Scientist: The target is the chromate resistance protein from Gordonia: MTEAWVMLVYRVPREPSTPRIAIWRKLRRYGAYQLTDGVVLLPASPRTREQLEWVAEDAVSAGGSGEVWEAAPTNPAELERIRTELQEARGAEYAEIVAEAQHVAEHADPAKQLGALRRRFREITRRDHFPTESRETARQALRTLADQVVEAEPARPS

The starting minibinder is: GIDFSNEERLEKAAKQLLKLMEIDVGEAFEVTRSPDSITFAFRSTDGLGVALVVIDKEGVRVFEGSPVLPPERYRPDFELSADQFEKEYVLAQ

Predicted complex (target, then binder):
Amino acid sequence: MTEAWVMLVYRVPREPSTPRIAIWRKLRRYGAYQLTDGVVLLPASPRTREQLEWVAEDAVSAGGSGEVWEAAPTNPAELERIRTELQEARGAEYAEIVAEAQHVAEHADPAKQLGALRRRFREITRRDHFPTESRETARQALRTLADQVVEAEPARPS
Amino acid sequence: GIDFSNEERLEKAAKQLLKLMEIDVGEAFEVTRSPDSITFAFRSTDGLGVALVVIDKEGVRVFEGSPVLPPERYRPDFELSADQFEKEYVLAQ
């Protein structure tokens, strides 16, 4: 974990929308921070650099442009703001899992719903570059729910 | 321009946009209308998420995670101009 970031500077034609949506989807999946239109950041690592290089290639293929730089804010307050906003975004996503876990027993198929929540949790953790207590809270909520679903299954008579 | 009286066509176009965003939804569980805007609230087909699609003369804005319109200072998760939405989603249907 370093103070360095990888920065993608890209442009995509406004029309058609499909390549722009595909790029948006990838950047969202990677947990990128949007500094401004066409400029996104990820903490620097071989994985995040490769991810942004793929998006840069997508932008070029769509008729635009894309460049990947290594960069860092010169102001420490700006760095902390970016970290905090990323943490808050993941925290909101974990909070949705916690809230839904409290209501899964009311669902027609609680075991299926638990499976969906576990997949969602895993997706969030893959893009959670600066984990906080909210991740562990969500993990514990899912563990508790899993115990409740198992205990609620009726015993088969023998 | 967008024909705000054709709710069914606009809902279908909104669902197609959401599908490209990998947000699969059923029918809108709430629709809010005014003379020059319409807002759809969707629940994802897996039951775990909500998406709001706001359509007005300025364009289309998508908000994930809230069944109600957030305050204006919040950035949408994705947006299109009204002309682009009509051309690529409404008329392309």
């Amino acid at each position: 974990m370093t103070e360095a970031w990888v920065m993608l500077v890209y442009r995509v034609p406004r029309e058609p929308s499909t390549p722009r949506i595909a790029i948006w989807r990838k950047l969202r999946r990677y947990g990128a921070y949007q500094l401004t239109d066409g400029v996104v950041l990820l903490p620097a690592s071989p994985r995040t650099r490769e991810q942004l290089e793929w998006v840069a290639e997508d932008a070029v293929s769509a008729g635009g442009s894309g460049e990947v730089w290594e960069a860092a804010p010169t102001n420490p307050a700006e760095l902390e703001r970016i970290r905090t906003e990323l943490q808050e975004a993941r925290g909101a996503e974990y909070a949705e899992i916690v809230a839904e876990a409290q209501h899964v027993a009311e669902h027609a198929d609680p075991a299926k719903q638990l499976g969906a929540l576990r997949r969602r949790f895993r997706e969030i953790t893959r893009r959670d570059h600066f984990p906080t207590e909210s991740r562990e809270t969500a993990r514990q909520a899912l563990r508790t729910l899993a115990d409740q679903v198992v205990e609620a299954e009726p015993a088969r008579p023998s | 321009g967008i024909d705000f009286s054709n709710e069914e066509r606009l809902e279908k176009a909104a669902k197609q946009l959401l599908k490209l965003m990998e947000i699969d939804v059923g029918e809108a569980f709430e629709v809010t209308r005014s003379p020059d805007s319409i807002t759809f609230a969707f629940r994802s087909t897996d039951g775990l998420g909500v998406a709001l699609v706001v359509i007005d003369k300025e364009g289309v804005r998508v908000f994930e995670g809230s069944p109600v319109l957030p305050p204006e200072r919040y950035r949408p998760d994705f947006e299109l101009s009204a002309d682009q939405f009509e051309k690529e989603y409404v008329l392309a249907q």

All structures and outcomes here are computational predictions, not measurements, with each effect judged by how a model scores the interface.

The first step is L48F, in a binder loop. What happens?

Colleague: It ranks about the same, so leucine stays. Leu48 rests against the target's Glu100, Gln113, Ala116, Leu117 and Arg120, whereas phenylalanine only grazes Arg120. That packing appears dispensable in this design.

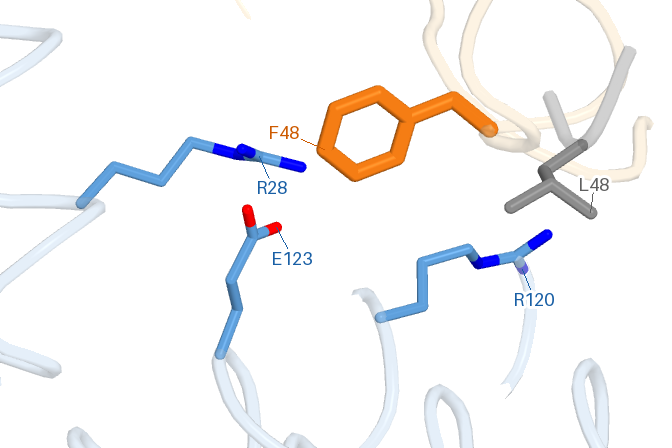
L48F, with the old side chain in gray, the new one in orange, and target residues Arg28, Arg120 and Glu123 in blue. In every panel, a dashed line is a polar contact in that particular model; only those that persist from model to model count as bonds in the text.

Scientist: What about V68Y, in another loop?

Colleague: Predicted binding is stronger, and this becomes the parent sequence. Valine has no steady target contact, but the longer tyrosine reaches the target's Ala99, Glu100 and His103. Nearby, binder Ser66 and Leu69 settle against target Glu96, with Leu69 also meeting Ala99. The ring probably helps the whole loop engage.

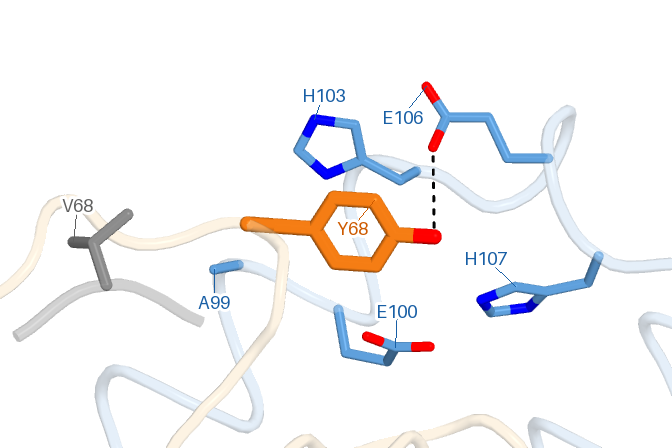
V68Y with target residues Ala99, Glu100 and His103.

Scientist: And Q84R, in the binder's second helix?

Colleague: It ranks far lower and is dropped. Gln84 lies against target Glu15 and hydrogen bonds to Arg20 and the backbone of Arg14. The variant cannot be placed reliably, so its contacts are unknown. A longer, positive side chain plausibly fits badly beside those target arginines.

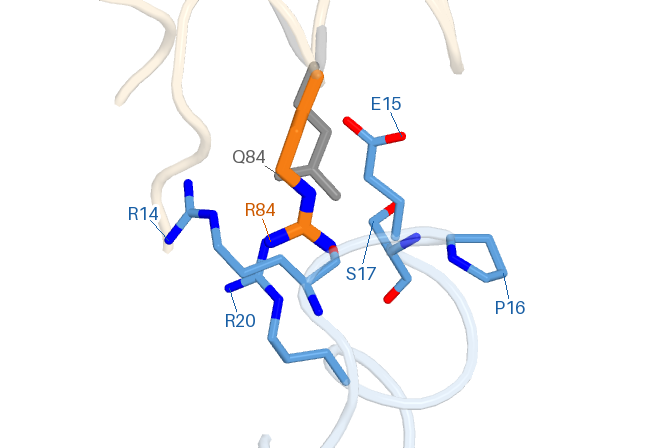
Q84R laid onto the parent's pose, with target residues Arg14, Glu15 and Arg20.

Scientist: How does D77M, on the fifth strand, fare?

Colleague: The calculation strongly favors it, and it joins the parent sequence. The backbone hydrogen bond to target Trp24 persists, while methionine adds packing against Trp24 and Arg28. A flexible, nonpolar chain likely suits the indole ring and the arginine's hydrocarbon stem. Elsewhere, binder Arg75 gains a salt bridge to target Glu96, although binder Ser66 loses its packing there and Tyr68 and Leu69 leave target Ala99.

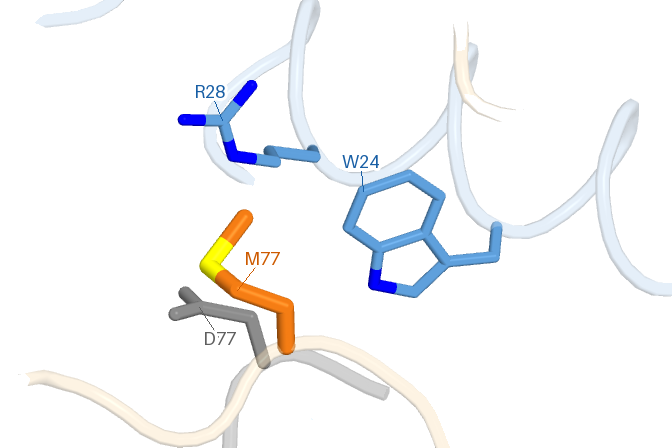
D77M with target residues Trp24 and Arg28.

Scientist: What does L48K do in the loop?

Colleague: Predicted binding is weaker, so Leu48 remains. Of leucine's target partners, lysine keeps only Arg120. Since phenylalanine sheds that packing without penalty in an earlier parent, the likelier problem is a positive charge beside the arginine.

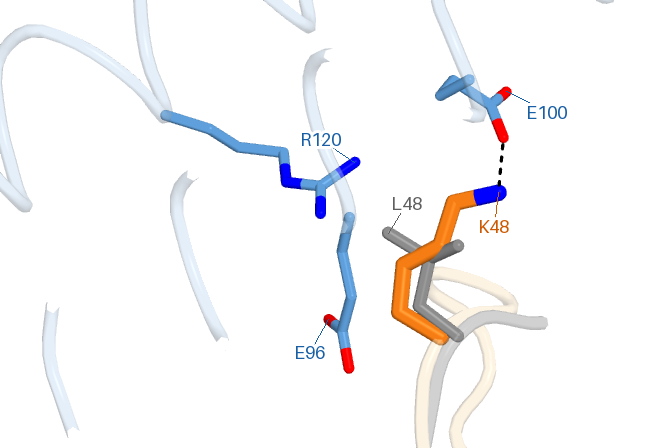
L48K with target residues Glu96, Glu100 and Arg120.

Scientist: Next is R61K, on the fourth strand.

Colleague: That ranks higher and is carried forward. Neither side chain makes steady contact with the target, so any effect seems indirect. Binder Tyr68 and Leu69 regain target Ala99, and binder Arg75 picks up Ala92, while binder Met21 loses Ile21. The contacts don't reveal why this conservative change brings those shifts.

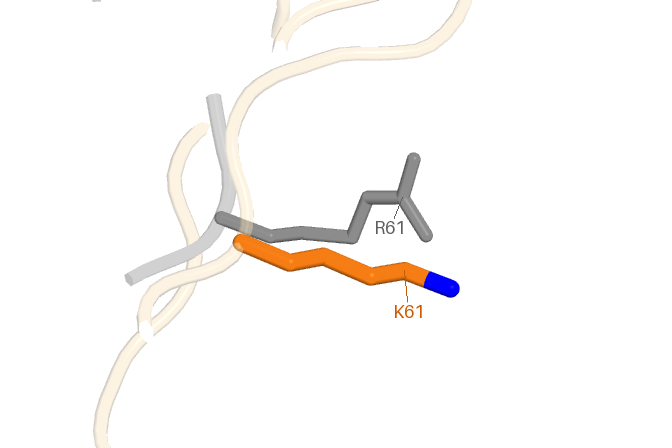
R61K, with no target residue near enough to draw.

Scientist: And L80I, on the fifth strand?

Colleague: It is inferior by the score, and leucine is kept. Leu80 brushes target Ser17 and Arg20, isoleucine only Arg20. Binder Met21 recovers target Ile21, but the contacts just gained with Ala99 and Ala92 disappear. Branching closer to the backbone may alter how the binder sits.

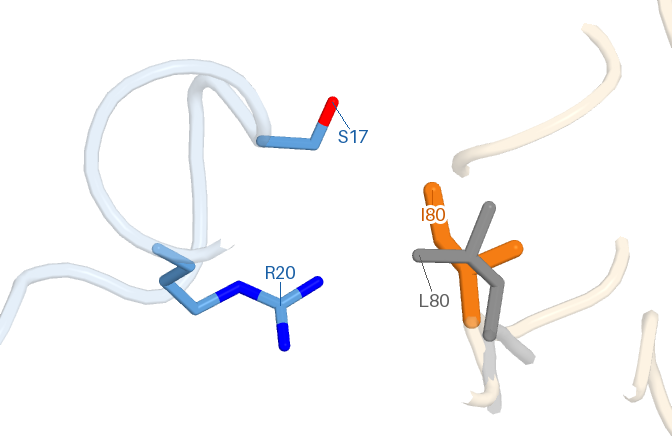
L80I with target residues Ser17 and Arg20.

Scientist: What comes of F40L, on the second strand?

Colleague: The ranking is essentially unchanged, and the parent sequence stands. Neither residue steadily touches the target. Binder Gln84 gains packing on target Glu15, while the Ala99 and Ala92 contacts vanish again, so their loss alone may not explain the previous step.

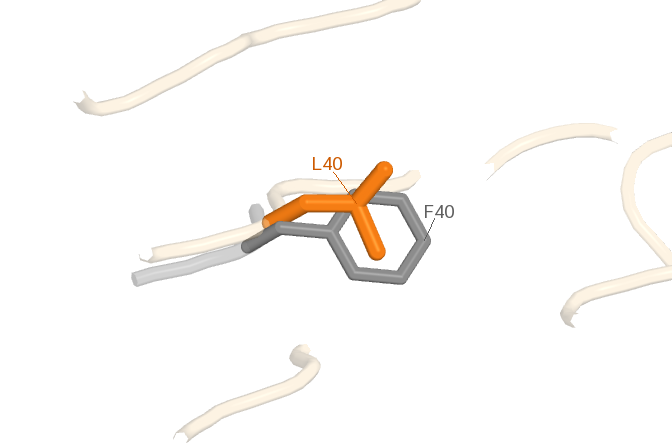
F40L, with no target residue close enough to show.

Scientist: How about R75T, on the fifth strand?

Colleague: Predicted binding is much weaker, so arginine stays. Arg75 lies against target Ala92 and Glu93 and forms salt bridges with Glu93 and Glu96. Short, neutral threonine holds none of these contacts. Reaching that acidic pair apparently outweighs arginine's closeness to the target's positive Arg28.

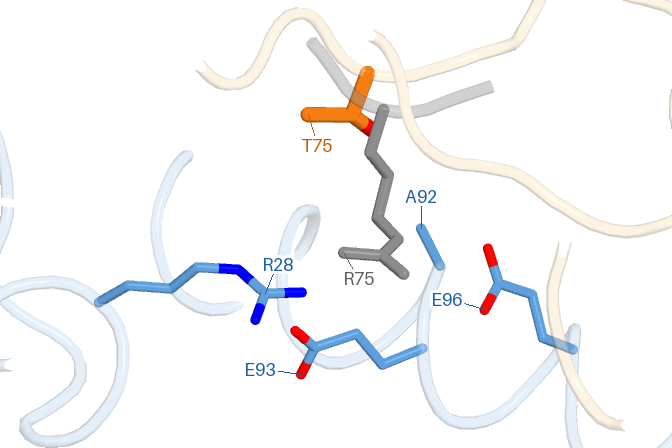
R75T with target residues Arg28, Ala92, Glu93 and Glu96.

Scientist: And M77E, along the same strand?

Colleague: The calculation disfavors it, and Met77 is retained. Glutamate preserves the backbone hydrogen bond to target Trp24 and the packing on Trp24 and Arg28, and even adds a salt bridge to Arg28. Yet both acidic residues trail methionine here, perhaps because pulling water away from a carboxylate beside tryptophan costs more than an ion pair repays.

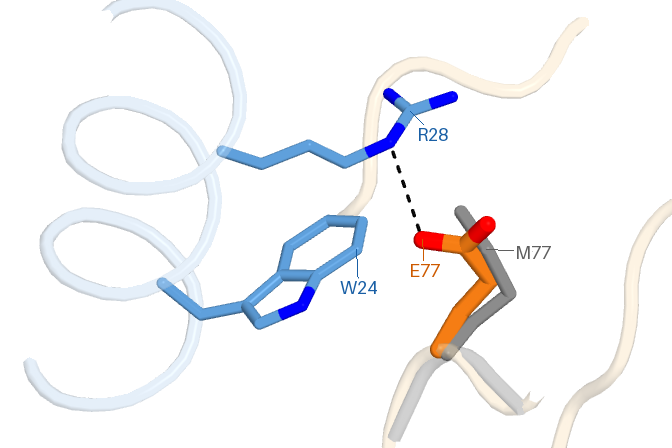
M77E with target residues Trp24 and Arg28.

Scientist: What happens with M21F, in the first helix?

Colleague: It ranks lower and is set aside. Methionine touches target Trp24, while phenylalanine touches both Trp24 and Ile21, and binder Leu20 gains target Thr18. The added contacts don't explain the decline, though a rigid ring may be harder to accommodate.

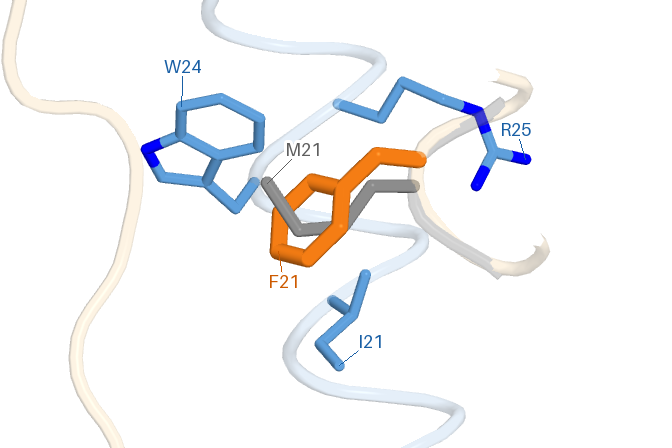
M21F with target residues Ile21, Trp24 and Arg25.

Scientist: And the loop change G47A?

Colleague: The calculation has no real preference, so glycine stays. Gly47 skims target Glu100 and His107, and alanine has no lasting contact. Those light touches seem to matter little.

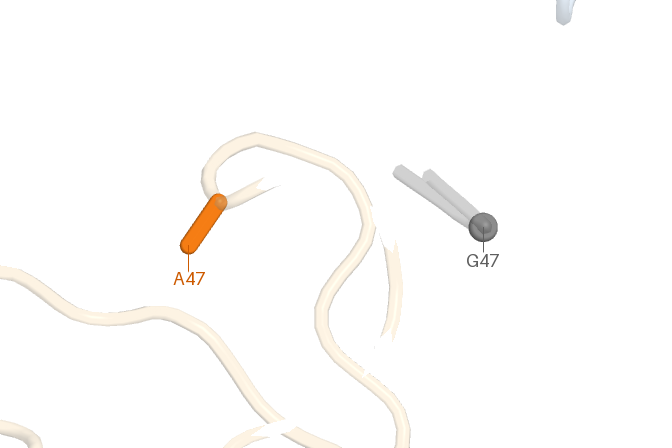
G47A, with no target residue within drawing range.

Scientist: What does E88D do in the second helix?

Colleague: It weakens predicted binding and is not kept. Glu88 nestles against target Pro16 and Ser17 and hydrogen bonds to Ser17's backbone and side chain, despite the like charge of Glu15 nearby. Aspartate keeps the hydrogen bonds and avoids Glu15, but loses the packing. Glutamate's extra methylene probably gives a closer fit.

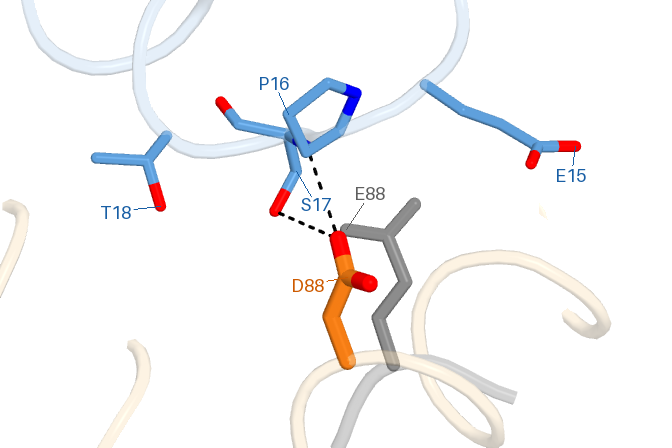
E88D with target residues Glu15, Pro16, Ser17 and Thr18.

Scientist: And E88H, at the same position?

Colleague: That ranks far below the parent sequence and is discarded. The binder adopts a different pose, with histidine hydrogen bonding to target Glu50 and the Pro16 and Ser17 contacts gone. This suggests the carboxylate helps set the binder's position.

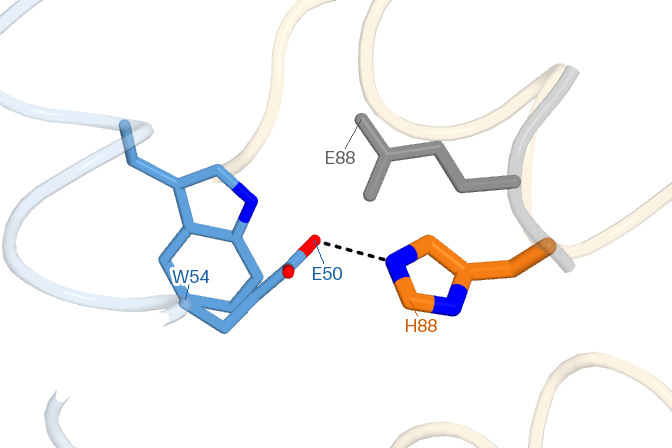
E88H with target residues Glu50 and Trp54.

Scientist: What about E88I?

Colleague: It is heavily disfavored by the calculation, so Glu88 remains. The pose again differs, and isoleucine finds no stable partner. Its side chain cannot hydrogen bond to target Ser17, which fits the idea that a carboxylate holds the pose and glutamate's length refines it.

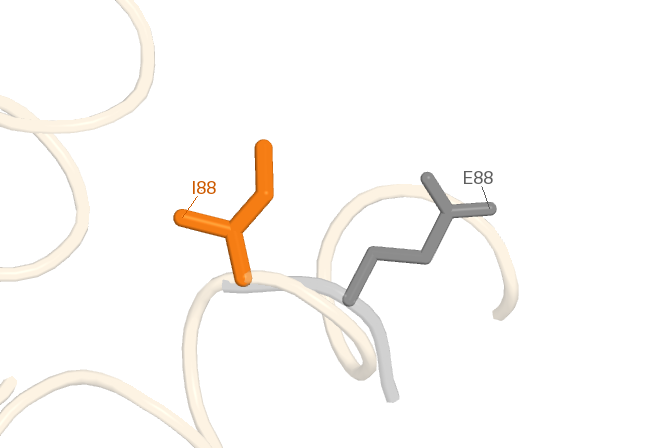
E88I, with no target residue near enough to appear.

Scientist: And Y89F, next along that helix?

Colleague: Predicted binding is about level, and tyrosine is kept. Removing the hydroxyl ends a hydrogen bond to target Ser17, leaving phenylalanine in faint contact with Ile21. Binder Gly49 gains a backbone hydrogen bond to target Glu100, so the lost bond may be either minor or offset.

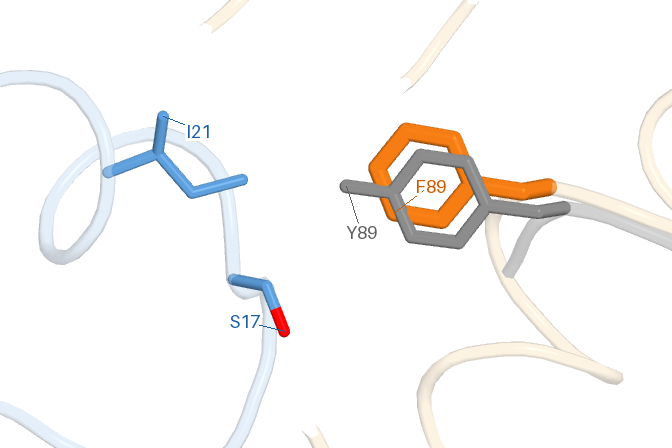
Y89F with target residues Ser17 and Ile21.

Scientist: Which design is best overall?

Colleague: The one carrying R61K/V68Y/D77M, which ranks far higher than the start and has a confidently predicted interface: GIDFSNEERLEKAAKQLLKLMEIDVGEAFEVTRSPDSITFAFRSTDGLGVALVVIDKEGVKVFEGSPYLPPERYRPMFELSADQFEKEYVLAQ

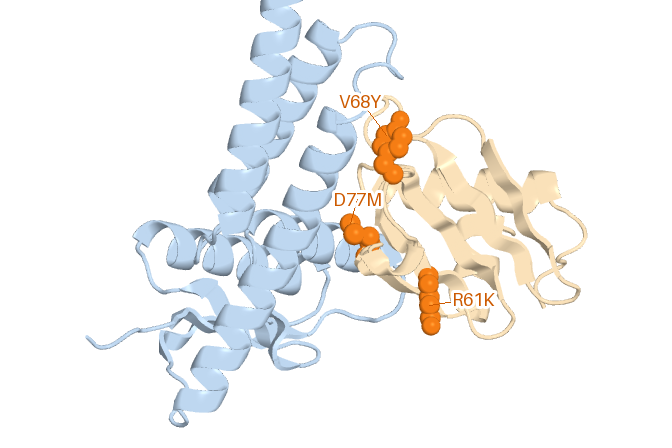
The final complex, with the target in pale blue, the binder in pale orange and the R61K/V68Y/D77M side chains as orange spheres.

Scientist: So what does this target want from a binder?

Colleague: The predictions favor nonpolar packing around target Trp24, with flexible methionines at binder positions 77 and 21. Binder Leu20 and Phe78 cover the target's neighboring Ile21, though neither is varied. The predictions also favor a long, positive side chain at 75 reaching target Glu93 and Glu96, and tyrosine at 68 against Ala99, Glu100 and His103. The polar anchors are binder Gln84, bonding to target Arg14 and Arg20, and binder Glu88, fitted against Pro16 and Ser17. Lysine is preferred at 61, apparently indirectly.

The calculations argue against positive charge at binder positions 48 and 84, acidic residues at 77, a short neutral residue at 75, phenylalanine at 21, isoleucine at 80, and shortening or removing the acidic side chain at 88. Matching each patch's charge and shape appears to count for more than simply adding contacts.